# Swapping residues in an antibody against a DUF465 protein

The target is a DUF465 domain-containing protein from Roseovarius, or possibly one domain of it. The site spans helices and a connecting loop, mixing acidic residues with methionines and other side chains.

Target sequence: MSQLPKEFYDEFPDHADQIKKLEAENPDFRAKALRYHELQRAAHRAEMDEEPQSQEADVEMMKERDTMRDELMRHIMI

Starting antibody Fv: VH: EVQLVQSGAEVKKPGASVKVSCKASGFTFTSYYMHWVRQRPGQGLEWIGWINPGNGKTMFDPKFQGKARITVDASISTAYLELSRLRSDDTAVYYCSRRKLRYWGQGTLVTVSS VL: AVVMTQTPLSLPVTLGQPASISCKSSQSLGHSSNPYGFNWFQQRPGQSPKRLIYLASSRESGVPDRFSGSGSGTDFTLKISRVEAEDLGVYYCWQSLYPPQTFGQGTKLEIK

Predicted structure:
Amino acid sequence: MSQLPKEFYDEFPDHADQIKKLEAENPDFRAKALRYHELQRAAHRAEMDEEPQSQEADVEMMKERDTMRDELMRHIMI
Amino acid sequence: EVQLVQSGAEVKKPGASVKVSCKASGFTFTSYYMHWVRQRPGQGLEWIGWINPGNGKTMFDPKFQGKARITVDASISTAYLELSRLRSDDTAVYYCSRRKLRYWGQGTLVTVSS
Amino acid sequence: AVVMTQTPLSLPVTLGQPASISCKSSQSLGHSSNPYGFNWFQQRPGQSPKRLIYLASSRESGVPDRFSGSGSGTDFTLKISRVEAEDLGVYYCWQSLYPPQTFGQGTKLEIK
């Protein structure tokens, strides 16, 4: 049973079967995917100007999102 | 509803100073950076700088350093842009806008002529 | 500072036809699929600018779906699938990630 939100699957539309397998078999992948999803939501809220955020925090969020996406894609592409 | 209401048009002579106000409502004033943007006649948008109203810290584009000063009066939820030593090429519409520039004031025309 | 370069600077169009505007940043504004701090603004004649697109591709509330943004890293595009009269005006890209925050030069969308 999928615990990941539909929005996560929507970001990787050609990889749904691999993501379902990884979610079921790899707890580290599932944890990183959930964290990545939460970062995507936080970026959306920051750009909607709904939460205060410093310029330094914007840069750090960009870097964390990029790193986590790269890690997730390495699992998805195997 | 977020609103930014700016002070009225100004006509100044070269060498004078001007102070434009931007009154905010509909949000916690001290929680969001306030930006100022210039648009000279027939030209594009130029970012001037921002202020953090919570602590008074500012950042400026280098070309406005020493020309522009940004301040706030948190008791009346108002940001200010002050321009000194005005020249004719400071003639422009000046906008205030909240962080990420999602919300804009109506603009204030400052005309500098001899 | 990050330089934002728009092309074209003037874009004559026929109503009902598509339009495309390019913006290139001198520094990356995020991974190719995770842009950050990249925005498009629309300024109609005599009006304040308004934000049209944030995060390179997300439409602001009330923006018609004929507007679409794409791109990442250093290369970004705004498209209008069918230009309408109310779309005429000037379009600006803007980066908010690295101070000093910078606008592109603007692209004037006008009738042929």
């Amino acid at each position: 049973m999928s615990q990941l939100p539909k929005e996560f699957y929507d970001e990787f539309p050609d990889h749904a079967d691999q993501i379902k397998k990884l979610e079921a078999e790899n707890p580290d992948f599932r944890a990183k995917a959930l964290r990545y999803h939460e970062l995507q939501r936080a970026a959306h809220r920051a750009e909607m100007d709904e939460e205060p955020q410093s310029q330094e925090a914007d840069v750090e969020m960009m870097k964390e999102r990029d790193t986590m996406r790269d890690e997730l894609m390495r699992h998805i592409m195997i | 509803e977020v609103q930014l209401v700016q002070s009225g048009a100004e006509v100044k002579k070269p060498g004078a100073s001007v102070k434009v106000s931007c009154k905010a409502s509909g949000f916690t004033f001290t929680s969001y950076y306030m930006h100022w943007v210039r648009q000279r006649p027939g030209q594009g948008l130029e970012w001037i700088g921002w202020i953090n109203p919570g602590n008074g810290k500012t950042m400026f584009d280098p070309k406005f350093q020493g020309k522009a000063r940004i301040t706030v009066d948190a008791s009346i939820s108002t940001a200010y842009l002050e321009l000194s030593r005005l020249r004719s090429d400071d003639t422009a519409v000046y906008y205030c806008s909240r962080r990420k520039l999602r919300y804009w004031g109506q603009g204030t025309l400052v005309t500098v002529s001899s | 500072a990050v330089v934002m370069t728009q092309t074209p600077l003037s874009l004559p169009v026929t109503l009902g036809q598509p339009a495309s505007i390019s913006c290139k940043s001198s520094q990356s504004l995020g991974h190719s699929s995770n842009p950050y701090g990249f925005n498009w603004f629309q300024q109609r004649p005599g009006q304040s600018p308004k934000r049209l697109i944030y995060l390179a591709s997300s439409r602001e509330s009330g923006v018609p779906d004929r507007f679409s943004g794409s791109g990442s890293g250093t290369d970004f595009t705004l498209k209008i699938s069918r230009v309408e009269a109310e779309d005429l005006g000037v379009y600006y890209c803007w980066q908010s990630l690295y101070p000093p925050q910078t606008f592109g030069q603007g692209t004037k969308l006008e009738i042929k």

Every structure and binding effect described here is computed, not measured. Numbering runs sequentially along each chain. Antibody residues are marked VH or VL, and all others belong to the target. Each design is compared with the parent sequence, meaning the best design so far.

## Design 1: VH K100V

VH K100, in CDR-H3, forms salt bridges with E47 and D58 and rests against D49. What is the predicted verdict on valine here?

Result: Detrimental, so the parent sequence stays. No reliable bound structure emerges. Valine probably fails because it has neither the reach nor the charge to pair with these acids.

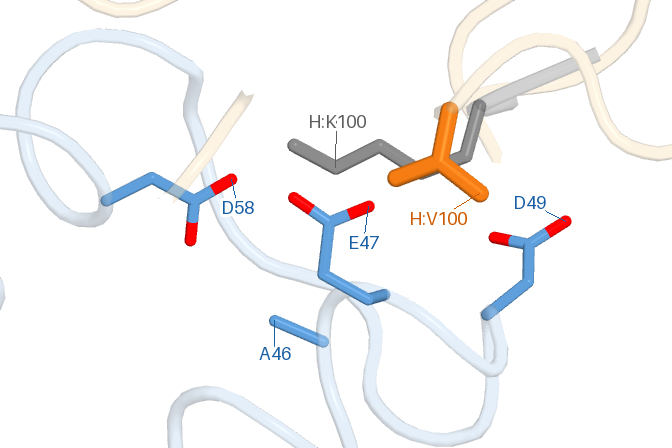
VH K100V beside A46, E47, D49 and D58, with the old side chain gray, the new one orange and target residues blue. These views use one predicted model apiece and draw its polar contacts as dashes; some don't hold up in repeat predictions, and the text doesn't count them.

## Design 2: VL S33T and P35L

In CDR-L1, VL S33 grazes R69 and VL P35 grazes R65. Is a version with threonine and leucine a better binder than the parent sequence?

Result: No, it is predicted to be poorer and is dropped. Its contacts are uncertain. Losing proline may loosen the loop, though neither swap is tested alone.

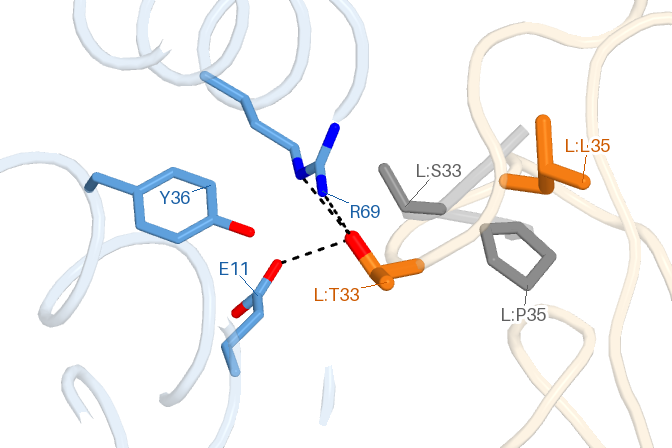
VL S33T and P35L with target residues E11, Y36 and R69.

## Design 3: VL S96L and L97S

Both CDR-L3 residues hydrogen-bond to Q55 through their backbones, and VL L97 lies against V59 and M62. True or false: exchanging their side chains leaves binding about equal?

Result: False; modelled binding is worse, and the parent sequence stands. The model cannot place this variant with confidence. Serine at VL 97 may leave a hydrophobic patch uncovered, or leucine at VL 96 may crowd the loop.

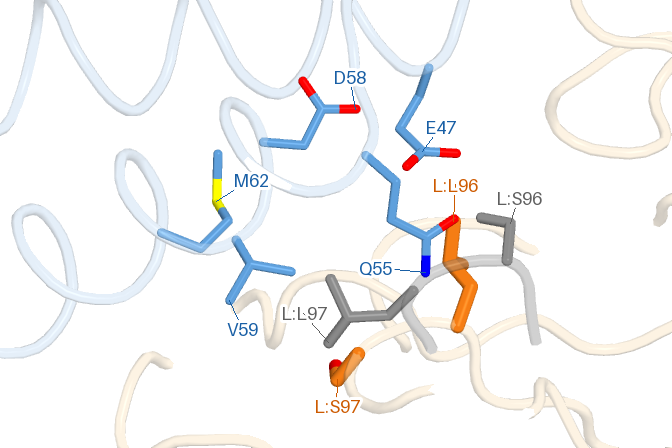
VL S96L and L97S with target residues Q55, V59 and M62.

## Design 4: VH R99S and R102K

In CDR-H3, VH R99 forms salt bridges with D49 and D58 and hydrogen-bonds to the backbones of A46, E51 and Q53. VH R102 touches M48 and bonds to its backbone. Should the variant with serine and lysine bind worse?

Result: No, it is expected to bind about the same, and the parent sequence is kept. Serine only brushes D49 and Q53, and some contacts elsewhere disappear. However, the new lysine bonds to D49 through its backbone and pairs with E50, which also gains a hydrogen bond from VH Y103. These gains plausibly offset the losses.

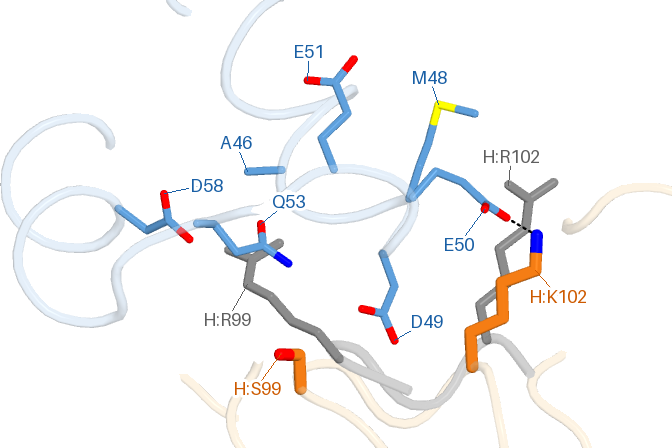
VH R99S and R102K with target residues M48, D49, E50, Q53 and D58.

## Design 5: VL Y36D

VL Y36, in CDR-L1, nestles against A43, D58, M61 and M62 and hydrogen-bonds to Q53 and D58. In which direction does aspartate push predicted binding?

Result: Downward, so the swap is discarded. There is no dependable model of the complex. Aspartate likely gives up hydrophobic contact while putting negative charge beside D58.

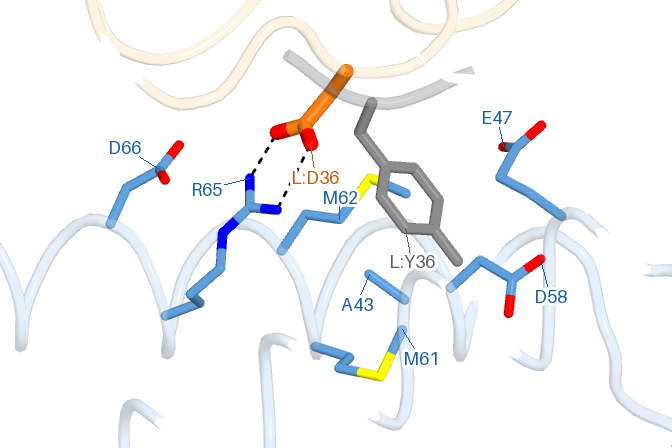
VL Y36D with target residues A43, D58, M61 and M62.

## Design 6: VL N39D and Y54L

VL N39 in CDR-L1 lightly touches E47, while the framework residue VL Y54 covers H44, E47 and M48. What is the verdict on this pair of swaps?

Result: Detrimental in the prediction, and neither is kept. The new contacts are unresolved. Aspartate might repel E47, and leucine might cover less surface than the ring.

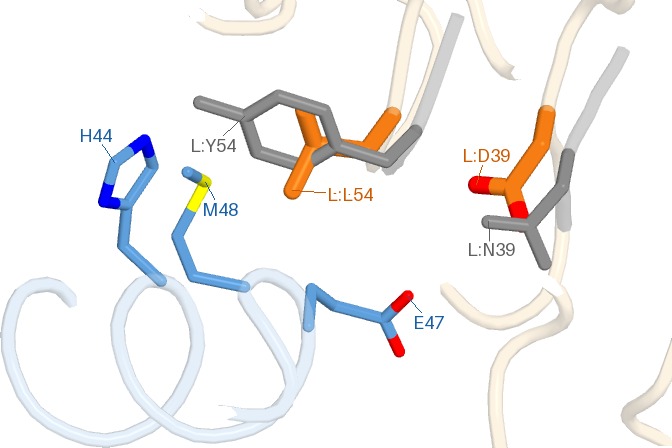
VL N39D and Y54L with target residues H44, E47 and M48.

## Design 7: VH S31I and VL L29S

VH S31 in CDR-H1 sits against P52, and VL L29 in CDR-L1 just reaches M62. Do isoleucine and serine make a better binder?

Result: No, the computed binding is poorer, so both are dropped. No convincing complex appears, and the modest original contacts do not explain the loss.

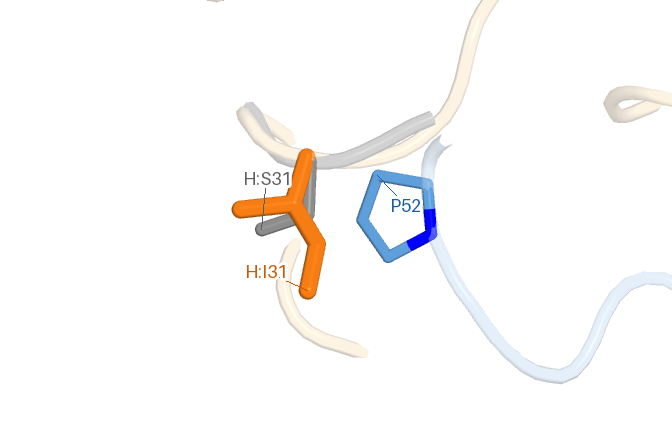
VH S31I near P52, with the variant laid onto the parent's pose.

## Design 8: VH R102P and VL L29F

VH R102 contacts M48 and its backbone, while VL L29 skims M62. True or false: the variant with proline and phenylalanine binds about as well as the parent sequence?

Result: False; it is predicted to bind worse and is set aside. Its placement is uncertain. Proline cannot donate a hydrogen bond as arginine and lysine can, and it may bend CDR-H3, but the phenylalanine could also be responsible.

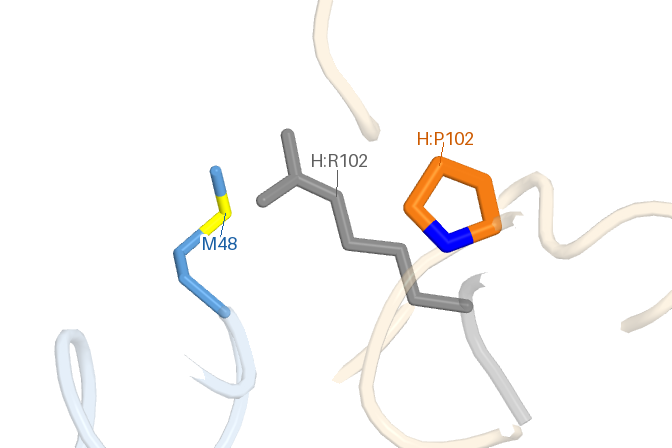
VH R102P near M48, with the variant overlaid on the parent's pose.

## Design 9: VL N34F and Y36I

In CDR-L1, VL N34 hydrogen-bonds to the target's Y36 and Q40. VL Y36 lies against A43, M61 and M62 and bonds to Q53 and D58. Should the variant with phenylalanine and isoleucine bind worse?

Result: No, it is expected to bind better and becomes the parent sequence. Phenylalanine leans on Q40 and bonds to R65 through its backbone, while isoleucine fits against A43, D58 and M61. Elsewhere, VL S33 reaches E11 and VL L55 reaches A43, though VH R99 loses its salt bridge to D58. A compact hydrophobic residue at VL 36 may help the loop settle, but the two effects cannot be separated.

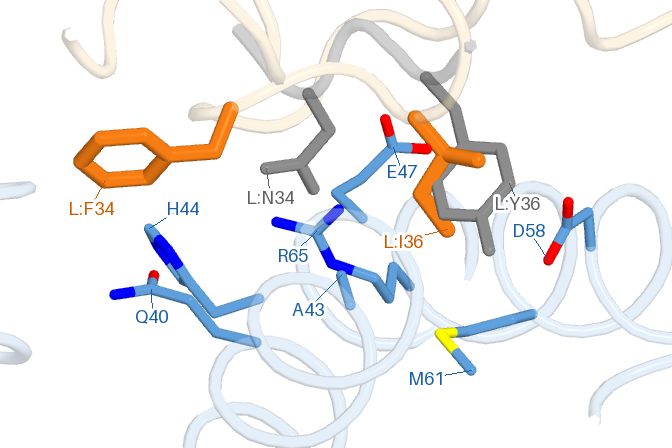
VL N34F and Y36I with target residues Q40, A43, D58, M61 and R65.

## Design 10: VL F34G and S58E

VL F34 contacts Q40 and R65, and VL S58 in CDR-L2 grazes H44. Which way do glycine and glutamate push predicted binding?

Result: Sharply downward, so neither is retained. No trustworthy structure results. Glycine may make CDR-L1 too flexible, and glutamate adds negative charge near an already acidic site.

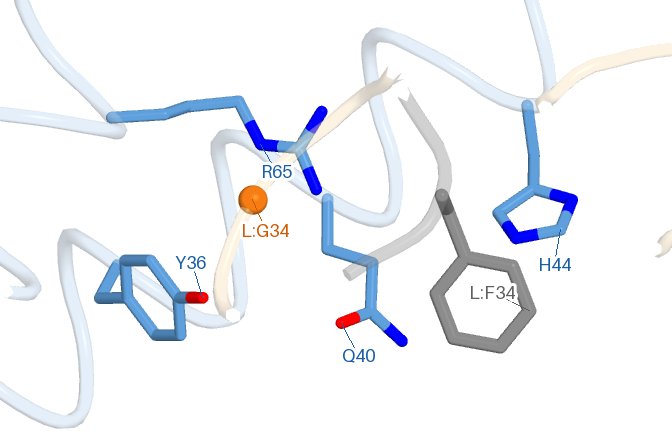
VL F34G with target residues Y36, Q40, H44 and R65, laid onto the parent's pose.

## Design 11: VL S58G and Y98R

VL S58 has only a glancing contact with H44, while VL Y98 in CDR-L3 rests on V59. What is the verdict on glycine and arginine?

Result: Strongly detrimental to modelled binding, and the parent sequence stays. The contacts cannot be read reliably. Arginine probably suits hydrophobic V59 poorly, although losing the serine may matter too.

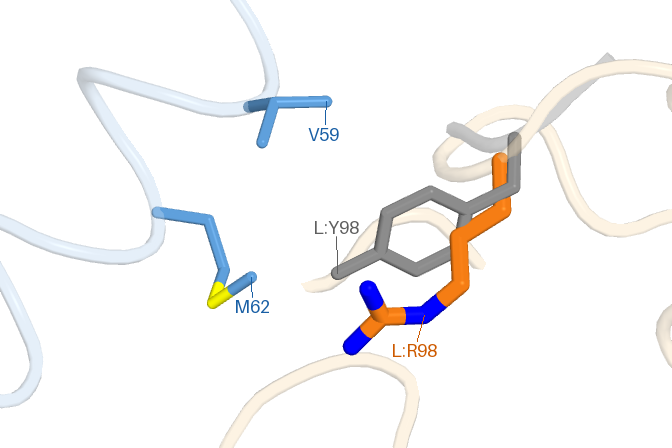
VL Y98R near V59 and M62, overlaid on the parent's pose.

## Design 12: VL Q101D

VL Q101 in CDR-L3 hydrogen-bonds to Q55. Is the aspartate version a better binder than the parent sequence?

Result: Yes, it is predicted to be better and is carried forward. Aspartate keeps the bond to Q55, which gains another from VH W50 and loses one from the VL L97 backbone. VH Y32 also meets P52. The shorter side chain may hold Q55 in a better position between the two chains.

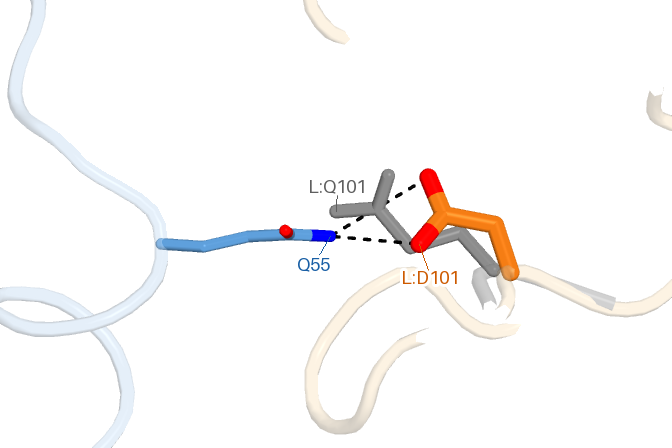
VL Q101D with target residue Q55.

## Design 13: VL I36K and Y54M

VL I36 fits against A43, D58 and M61, and VL Y54 against E47 and M48. True or false: lysine and methionine leave binding about equal?

Result: False; computed binding is far worse, and both swaps are rejected. No clear binding arrangement emerges. Charge of either sign may be unwelcome at VL 36, but losing the VL Y54 ring could also contribute.

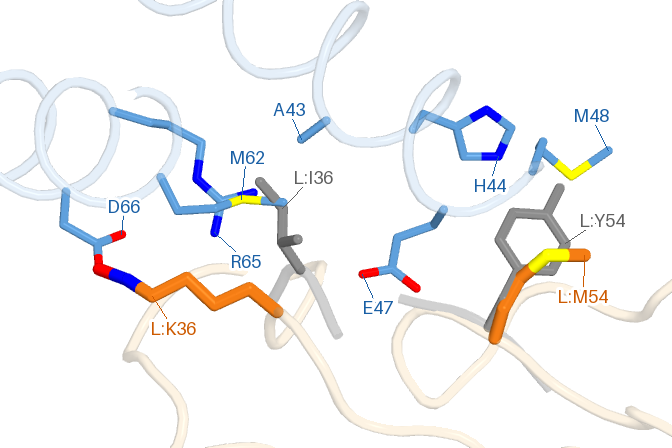
VL I36K and Y54M with target residues A43, H44, E47, M48 and M62.

## Design 14: VH N52D and VL F34N

VH N52 in CDR-H2 makes no steady target contact, and VL F34 bonds to R65 through its backbone. Should aspartate at the first position and a return to asparagine at the second make binding worse?

Result: No, it is expected to improve, and this becomes the parent sequence. VH D52 likewise has no lasting contact, VL N34 keeps the backbone bond, and VL S33 gains a hydrogen bond to Q40. That bond may help, though neither swap can be credited alone. The phenylalanine ring appears dispensable.

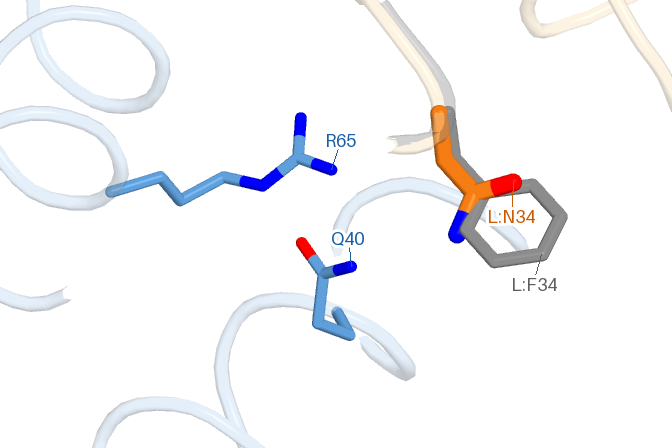
VL F34N with target residues Q40 and R65.

## Design 15: VH K100Y

VH K100 still forms salt bridges with E47 and D58. In which direction does tyrosine push predicted binding?

Result: Steeply downward, so lysine stays. Tyrosine lies against A46, E47 and D58 and hydrogen-bonds to D58, but cannot form either salt bridge. VL R51 now pairs with E47, while VH R99 and VL H31 lose some contacts. As with valine, the missing positive charge is the likely cause.

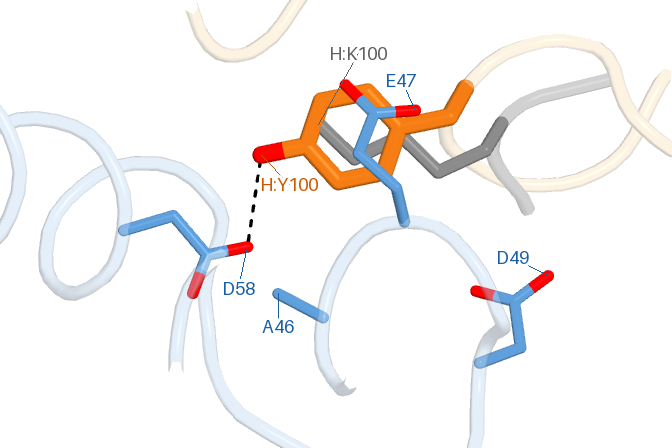
VH K100Y with target residues A46, E47, D49 and D58.

## Which design comes out best?

Design 14 does, differing from the start by VH N52D, VL Y36I and VL Q101D. It is predicted to bind far better than the starting antibody, with moderate confidence in the modelled interface.

Final sequence: VH: EVQLVQSGAEVKKPGASVKVSCKASGFTFTSYYMHWVRQRPGQGLEWIGWIDPGNGKTMFDPKFQGKARITVDASISTAYLELSRLRSDDTAVYYCSRRKLRYWGQGTLVTVSS VL: AVVMTQTPLSLPVTLGQPASISCKSSQSLGHSSNPIGFNWFQQRPGQSPKRLIYLASSRESGVPDRFSGSGSGTDFTLKISRVEAEDLGVYYCWQSLYPPDTFGQGTKLEIK

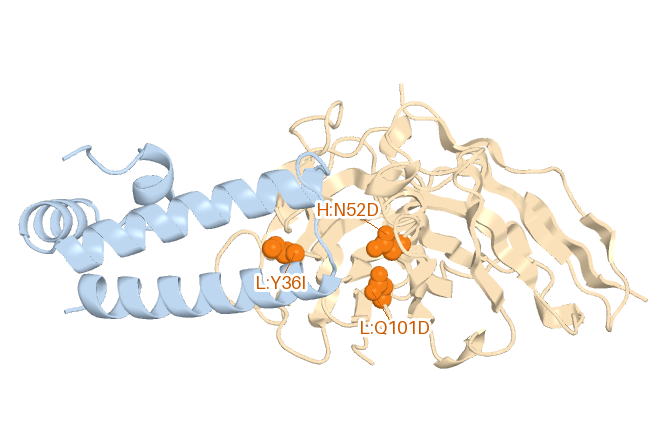
The final complex, with the target pale blue, the antibody pale orange and side chains that differ from the start as orange spheres.

## What does this target want from a binder?

The predictions favor positive charge in CDR-H3, facing E47, D49 and D58. VH K100 is the clearest case, since both uncharged replacements fare worse. VH R98 and VH R99 add salt bridges, although serine at VH 99 is tolerated alongside lysine at VH 102.

On VL, they favor a compact hydrophobic residue at position 36, against A43 and M61, and aspartate at 101 to accept a hydrogen bond from Q55. The best design also keeps VL L97 and VL Y98 over V59, VL Y54 over M48, and polar residues at VL 31 to 34 facing Q40, R65 and D66.

They argue against removing the charge at VH 100 or adding one at VL 36. Less certainly, because these swaps come paired with others, they disfavor losing the ring at VL 54 or VL 98, losing the leucine at VL 97, and introducing glycine or proline into the contact loops.